The target is a type III secretion protein from Listeriaceae.

Target sequence: MDQKMEALHQQLQKMRREKEVQEDALYVIRQKQVRLESVESELFHMEREKSNLVAQAHEVWQGNHGRSVAHEAEDIAHQNWRQLRRTVEDSREALQQEQKRLQNNVYQLEEEQKRIHKELLL

Starting minibinder: SLTPAQKEANKKMAKLIKKAKKINKKLQDIIDDLEDDDDDDSEVLKKLLKAIKKQGKKLKDIQKEFEDVSKEEN

Here is the predicted structure of the unmutated complex.
């Protein structure tokens, strides 16, 4: 009886430590998500500025060579934005998947702790 | 030589290049924090870092092309 109860208490203590590891990792992931959102906002703002700059270039470089460079700049800006937007979405999804994994780990530990607490009451 | 309007456009280009470098530093800090967790998320963020660096390099190339065009027109 006492040996079984002592083993259950030791198991609870190990689970508390593991839960803290998962919760610390969750805090880190949430901070990275917030910081990534800031990066996303700055990239969107920079894209708006690029579009304005391309329009300005079409106005201020009107020779044949200048117009050719402005058209190239426009094509590059569109290609860059597609690539950046896709990569940002992939990054956001990766952090979200890790967050869900960690949340599930915490939930499973909490459910097992409830089971062990019920055993201790018996 | 560059007209005043062309000088203004080049200044905006230089500001965009500086913004790309600042964004890369913020993203590198996130990547450094992720490597403590040793997961696949850092690889995806490294791809984003490379994409932003490539954008910065392309902006520099475009700026140089406009400067060369302005020399030819003068």
């Amino acid at each position: 009886m006492d040996q079984k109860m002592e083993a259950l208490h030791q198991q609870l203590q190990k689970m508390r430590r593991e839960k803290e590891v998962q919760e610390d990792a969750l805090y880190v992931i949430r901070q990275k998500q917030v910081r990534l959102e800031s990066v996303e906002s700055e990239l969107f703002h920079m894209e708006r500025e690029k579009s304005n700059l391309v329009a300005q270039a079409h106005e201020v470089w009107q020779g044949n060579h200048g117009r050719s460079v402005a058209h190239e700049a426009e094509d590059i800006a569109h290609q860059n934005w597609r690539q950046l937007r896709r990569t940002v979405e992939d990054s956001r999804e990766a952090l979200q998947q890790e967050q869900k994994r960690l949340q599930n780990n915490v939930y499973q530990l909490e459910e097992e702790q409830k089971r062990i607490h019920k055993e201790l009451l018996l | 030589s560059l007209t005043p309007a062309q000088k203004e456009a080049n200044k905006k280009m230089a500001k965009l290049i500086k913004k790309a470098k600042k964004i890369n530093k913020k993203l590198q800090d996130i990547i450094d924090d992720l490597e403590d967790d040793d997961d696949d998320d850092s690889e995806v963020l490294k791809k984003l870092l490379k994409a932003i660096k490539k954008q910065g390099k392309k902006l520099k190339d475009i700026q140089k092309e406009f400067e060369d065009v302005s020399k030819e027109e003068n």

Every structure and outcome here comes from computation, with no assay behind it.

The first mutant is F66M. The binder's Phe66, in its second helix, packs against target Ala57, Trp61, Val69 and Ala70. The calculation strongly disfavors the edit. Methionine touches only target Leu53 and Trp61, the pose shifts, and binder Ala5 and Gln6 lose target Val60. A flexible chain probably fills this hydrophobic patch less well than a broad, rigid ring.

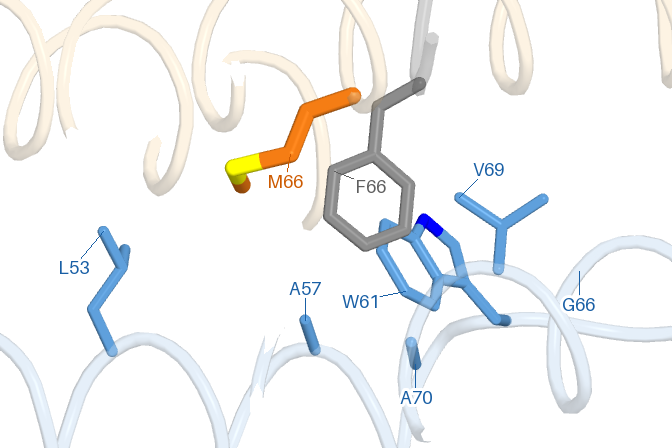
F66M beside target Leu53, Ala57, Trp61, Gly66, Val69 and Ala70, with the old side chain gray, the new one orange and target residues blue. Only one of the repeated predictions is pictured each time, with dashes for its possible hydrogen bonds; some don't hold up in repeat predictions, and the text doesn't count them.

D33E lengthens an acidic side chain in the binder's first helix that forms a salt bridge with target Arg35. This mutant is favored and becomes the running best. Glutamate keeps the same bridge, so the contacts do not explain the gain, though its longer reach or greater helix propensity may help.

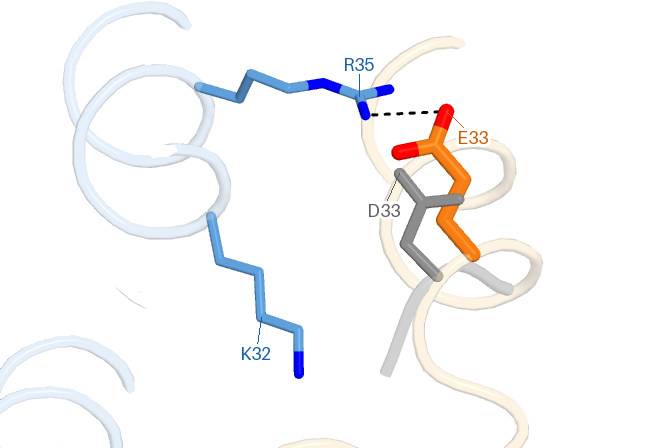
D33E with target Lys32 and Arg35.

In I23T/K26A/V44D, binder Ile23 starts out packed on target Glu42, Leu43 and Met46, Lys26 is paired with Glu42, and Val44 rests on Asp90, Ser91 and Ala94. The combination is heavily disfavored. Thr23 only grazes the target and Ala26 has no lasting contact, while Asp44 packs on target Ser91 and makes a backbone hydrogen bond with it. Lost packing and a lost charge pair are both plausible costs, but the edits cannot be judged separately.

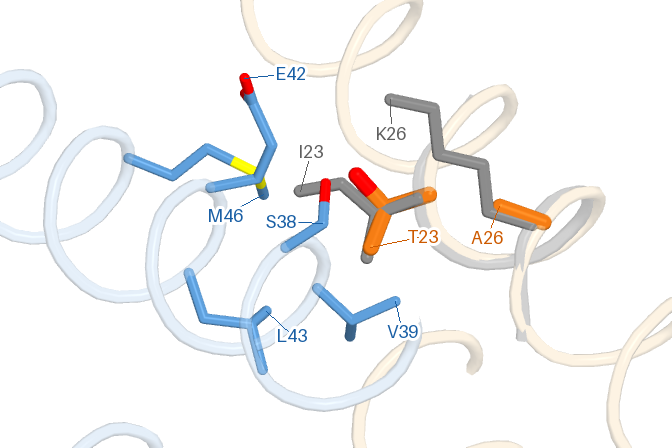
I23T and K26A with target Ser38, Val39, Glu42, Leu43 and Met46.

L34F/L45F enlarges two binder leucines, which touch target Lys32 and Leu36 respectively. The calculation favors the pair, and both edits join D33E in the running best. Phe34 spreads over target Val28, Gln31 and Lys32, and Phe45 over Lys32, Arg35 and Leu36. Binder Lys26 and Leu27 also pick up target Val39. Lysine and arginine have long hydrocarbon stems, and covering these with rings may account for the gain, although either edit could be the main contributor.

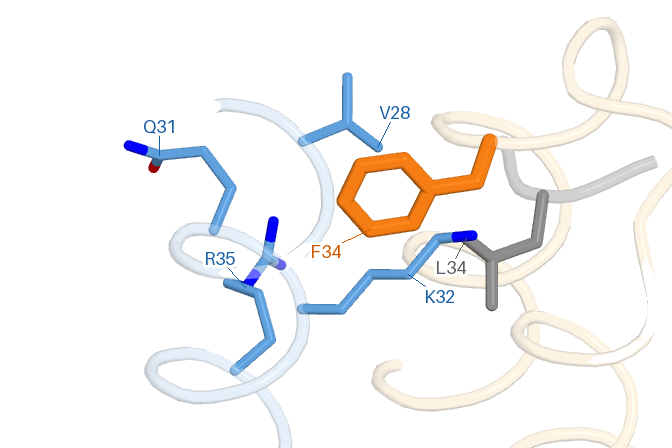
L34F with target Val28, Gln31, Lys32 and Arg35.

L27F/F34Y/E72M alters binder Leu27 on target Val39, the new Phe34 on Val28, Gln31 and Lys32, and binder Glu72, which hydrogen-bonds to target His65. It is disfavored by a wide margin. No reliable pose emerges, so there are no new contacts to interpret and no way to single out an edit.

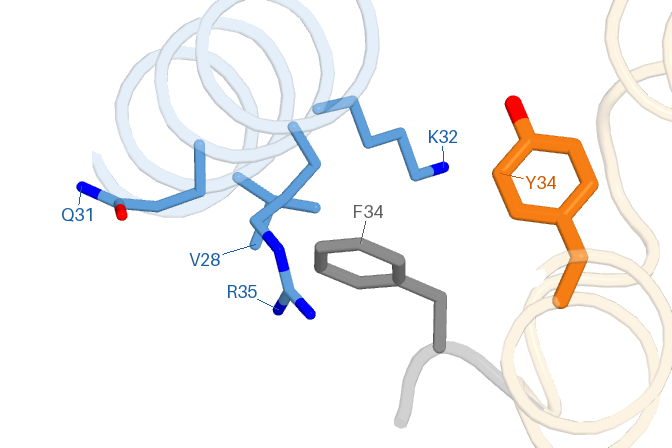
F34Y laid onto the earlier design's pose, with target Val28, Gln31, Lys32 and Arg35.

L16E/E72F replaces binder Leu16, which lies on target Met46 and Lys50, along with the Glu72 that bonds to target His65. The calculation strongly disfavors this mutant, and its placement is again uncertain. Burying a charge at position 16 could be costly. So could losing the bond from Glu72, a residue replaced in the previous mutant too, but neither idea is tested alone.

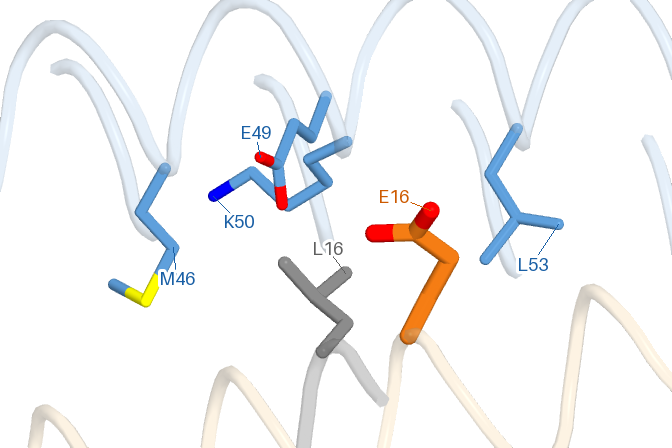
L16E laid onto the earlier design's pose, with target Met46, Glu49, Lys50 and Leu53.

A51L puts a larger side chain where binder Ala51 just brushes target Leu84. The calculation is essentially indifferent, and the running best stays. Leucine packs on target Gln83, Leu84 and Thr87, while binder Gln55 trades a hydrogen bond to target Lys50 for one to the backbone of Asn80. There seems to be room here, but added contact need not bring added benefit.

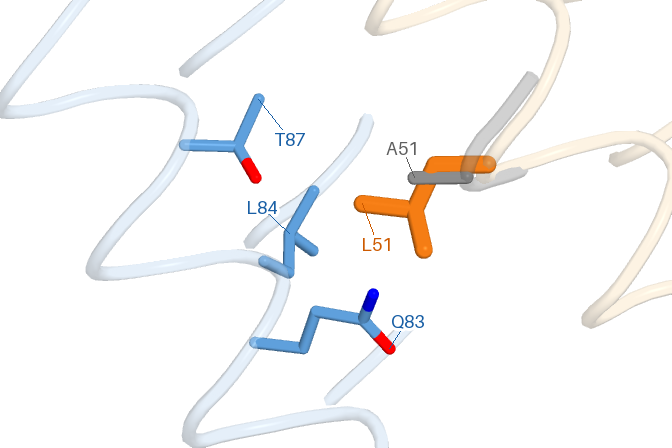
A51L with target Gln83, Leu84 and Thr87.

S70I changes a binder serine that hydrogen-bonds to target Trp61. The edit is sharply disfavored. Isoleucine packs on the tryptophan but cannot make that bond, and binder Gln6, Ala9 and Asn10 lose contacts with target Val60, Gln56 and Trp61 respectively. The bulky, branched side chain may disturb how both binder helices fit around the tryptophan.

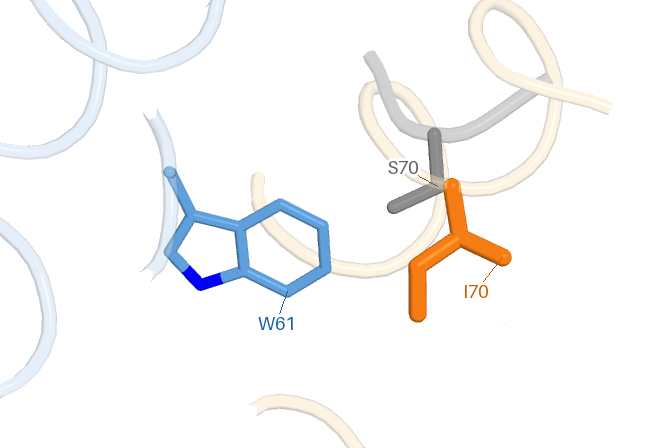
S70I with target Trp61.

In Q6R/K58E, the outgoing binder Gln6 packs on target Val60 and Trp61 and hydrogen-bonds to the Val60 backbone, while Lys58 lies on target Ile76. The calculation comes out strongly against the mutant. Arg6 makes only slight contact with target Gln62, and Glu58 with Ile76 and Asn80. Both positions lose their close fit, so either could explain the drop.

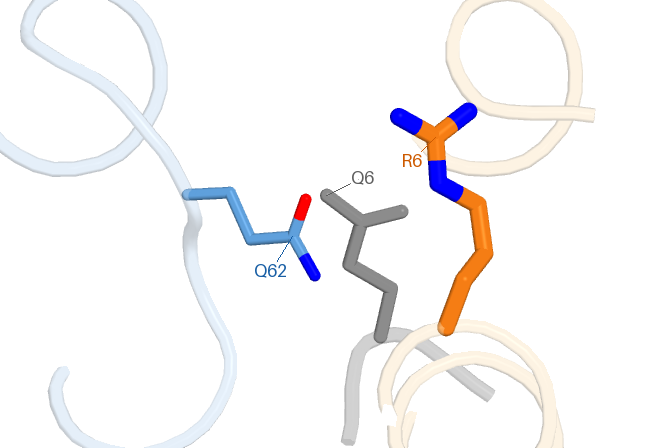
Q6R with target Gln62, the old binder laid onto the new pose.

N10F/L27F places rings where binder Asn10 meets target Trp61 and Leu27 meets target Val39. This mutant is disfavored. Each phenylalanine keeps its predecessor's partner without finding another, and binder Gln6 loses its bond to the target's Val60 backbone. The extra bulk may be displacing useful neighbors.

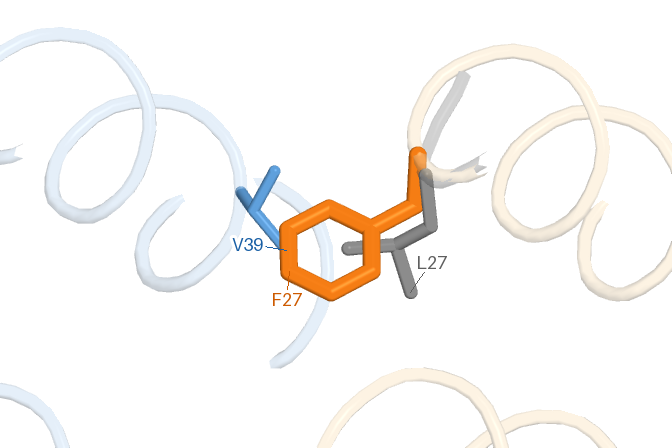
L27F with target Val39.

E8Q/L16F/L48A involves binder Glu8, which skims target Gln56, Leu16 on Met46 and Lys50, and Leu48 on Thr87 and Val88. The calculation disfavors it. Gln8 remains marginal, Phe16 adds target Glu49 and Leu53, and Ala48 touches only Leu84. Binder Lys12 and Lys19 lose contacts with target Gln56 and Met46 respectively. A gap at position 48 or crowding at 16 could be responsible.

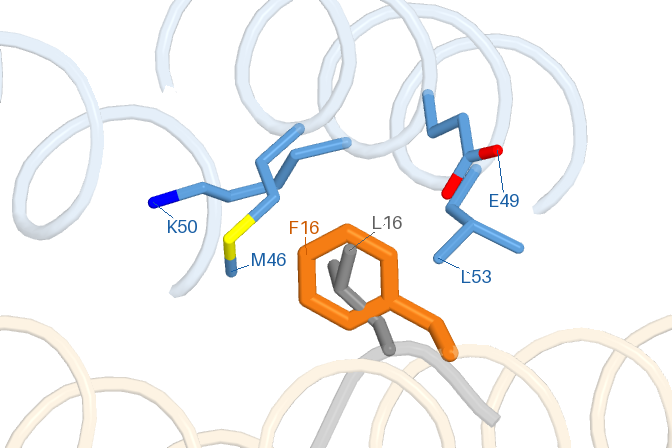
L16F with target Met46, Glu49, Lys50 and Leu53.

D39E extends an aspartate in the binder's connecting loop that forms a salt bridge with target Lys32. The outcome is about level, and the edit is not kept. Glutamate finds no stable partner, which suggests that this loop salt bridge contributes little.

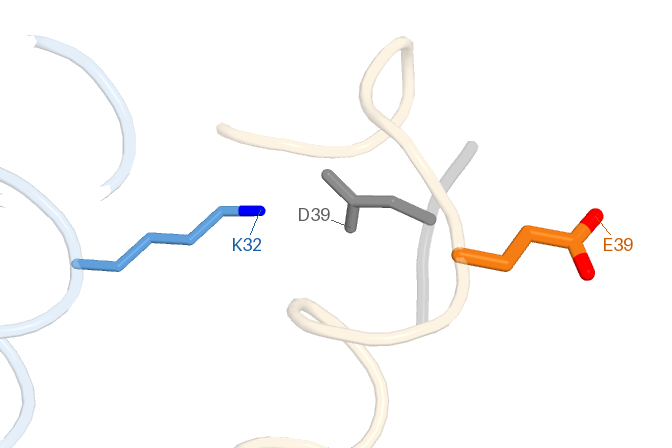
D39E with target Lys32.

F66L returns to the binder phenylalanine lying on target Ala57, Trp61, Val69 and Ala70. Leucine is strongly disfavored. It retains only Trp61, and binder Gln55 and Val69 lose contacts as well. As with methionine, hydrophobicity alone appears insufficient without the ring's size and shape.

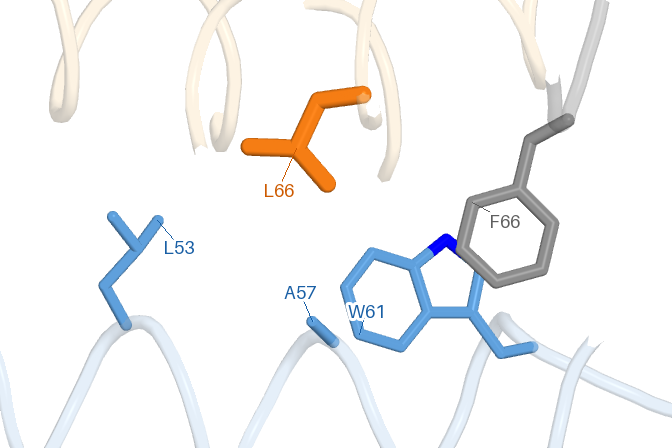
F66L with target Leu53, Ala57 and Trp61, the old binder laid onto the new pose.

L2M/A9F/I62L changes binder Leu2, which has no regular partner, Ala9 on target Gln56 and Trp61, and Ile62 on target Ala73 and Ile76. The calculation favors the mutant, and all three edits enter the running best. Met2 stays free, Phe9 covers target Leu53, Ala57, Val60 and Trp61, and Leu62 adds target Glu72. Binder Phe66 gives up Ala57, and Lys12 moves from target Gln56 to Leu53. Filling the hydrophobic surface beside Trp61 is an appealing explanation, though A9F is never tried alone.

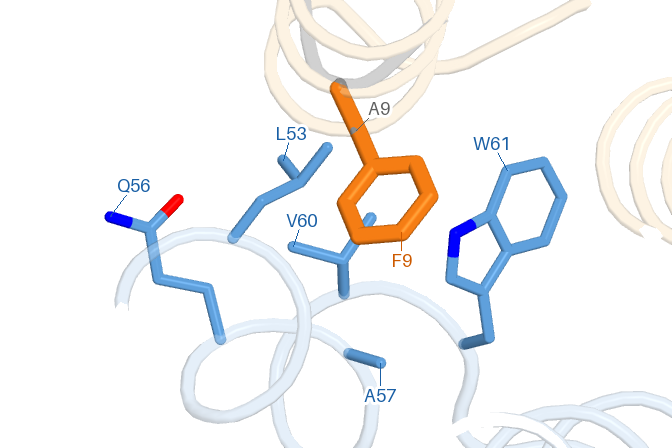
A9F with target Leu53, Gln56, Ala57, Val60 and Trp61.

For L16F/Q55S/F66I, binder Leu16 now sits on target Glu49, Lys50 and Leu53, Gln55 hydrogen-bonds to Asn80 at both side chain and backbone, and Phe66 covers target Trp61, Val69, Ala70 and Ala73. The mutant is disfavored. Phe16 exchanges Leu53 for Met46, Ser55 keeps Asn80 but loses the backbone bond, and Ile66 reaches only Trp61 and Val69. The earlier results at position 66 make the missing ring a likely factor, though the other edits may contribute.

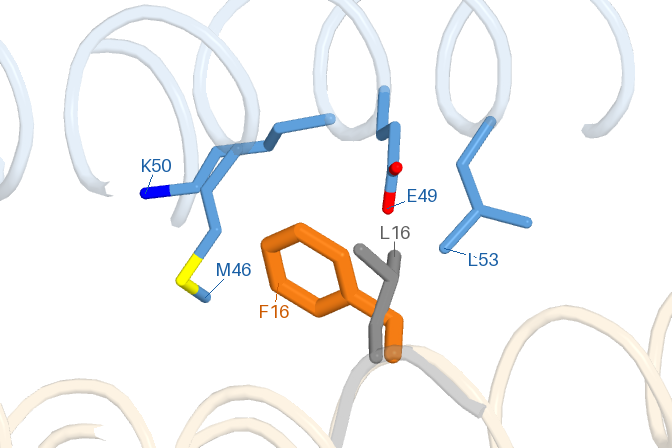
L16F with target Met46, Glu49, Lys50 and Leu53.

A51L/Q55D/K64E edits binder Ala51, loosely touching target Leu84 and Thr87, Gln55 on target Asn80, and Lys64, which has no settled contact. The calculation sees little difference, so the running best stands. Leu51 again packs on target Gln83, Leu84 and Thr87, and Glu64 stays free. Asp55 holds on to Asn80 without the backbone bond and gains a salt bridge to target Lys50. These changes may be individually minor or may offset one another.

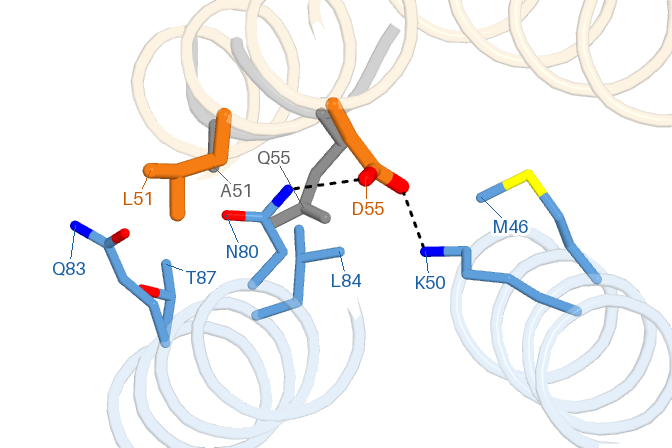
Q55D and A51L with target Met46, Lys50, Asn80, Gln83, Leu84 and Thr87.

The overall best carries L2M/A9F/D33E/L34F/L45F/I62L. The calculation favors it greatly over the start, and its predicted interface is confident.

Final sequence: SMTPAQKEFNKKMAKLIKKAKKINKKLQDIIDEFEDDDDDDSEVFKKLLKAIKKQGKKLKDLQKEFEDVSKEEN

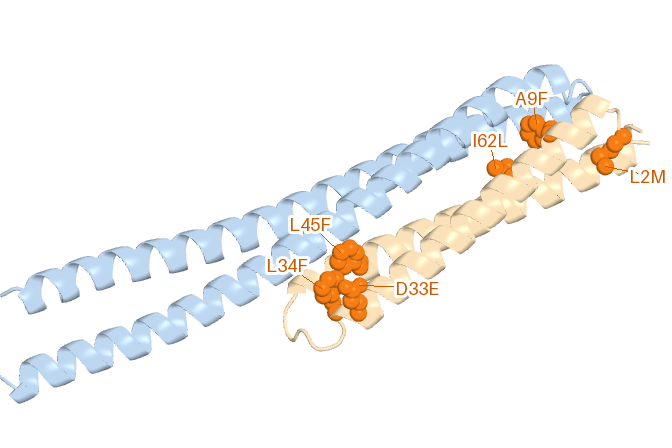
The final complex, target pale blue and binder pale orange, with side chains that differ from the start as orange spheres.

The predictions favor a binder that covers hydrophobic surface at both ends of this long helical site. Around target Trp61, the clearest preferences are phenylalanine at binder position 66 and a small serine at 70, with Phe9 and Gln6 completing the modelled fit. At the other end, they favor phenylalanines at binder positions 34 and 45, tested together, against target Val28, Lys32 and Leu36, and glutamate at 33 facing Arg35.

Between those ends, the favored designs keep aliphatic side chains at binder positions 16, 23, 27, 48 and 62, and Lys26 opposite target Glu42. They also keep binder Lys58 on target Ile76 and Glu72 on His65. The evidence for all of these comes from combined edits. Binder positions 39 and 51 tolerate the edits tried without gaining from them. The predictions argue against replacing the ring at 66, putting a bulky branched residue at 70, and assuming that a larger side chain or another salt bridge must help.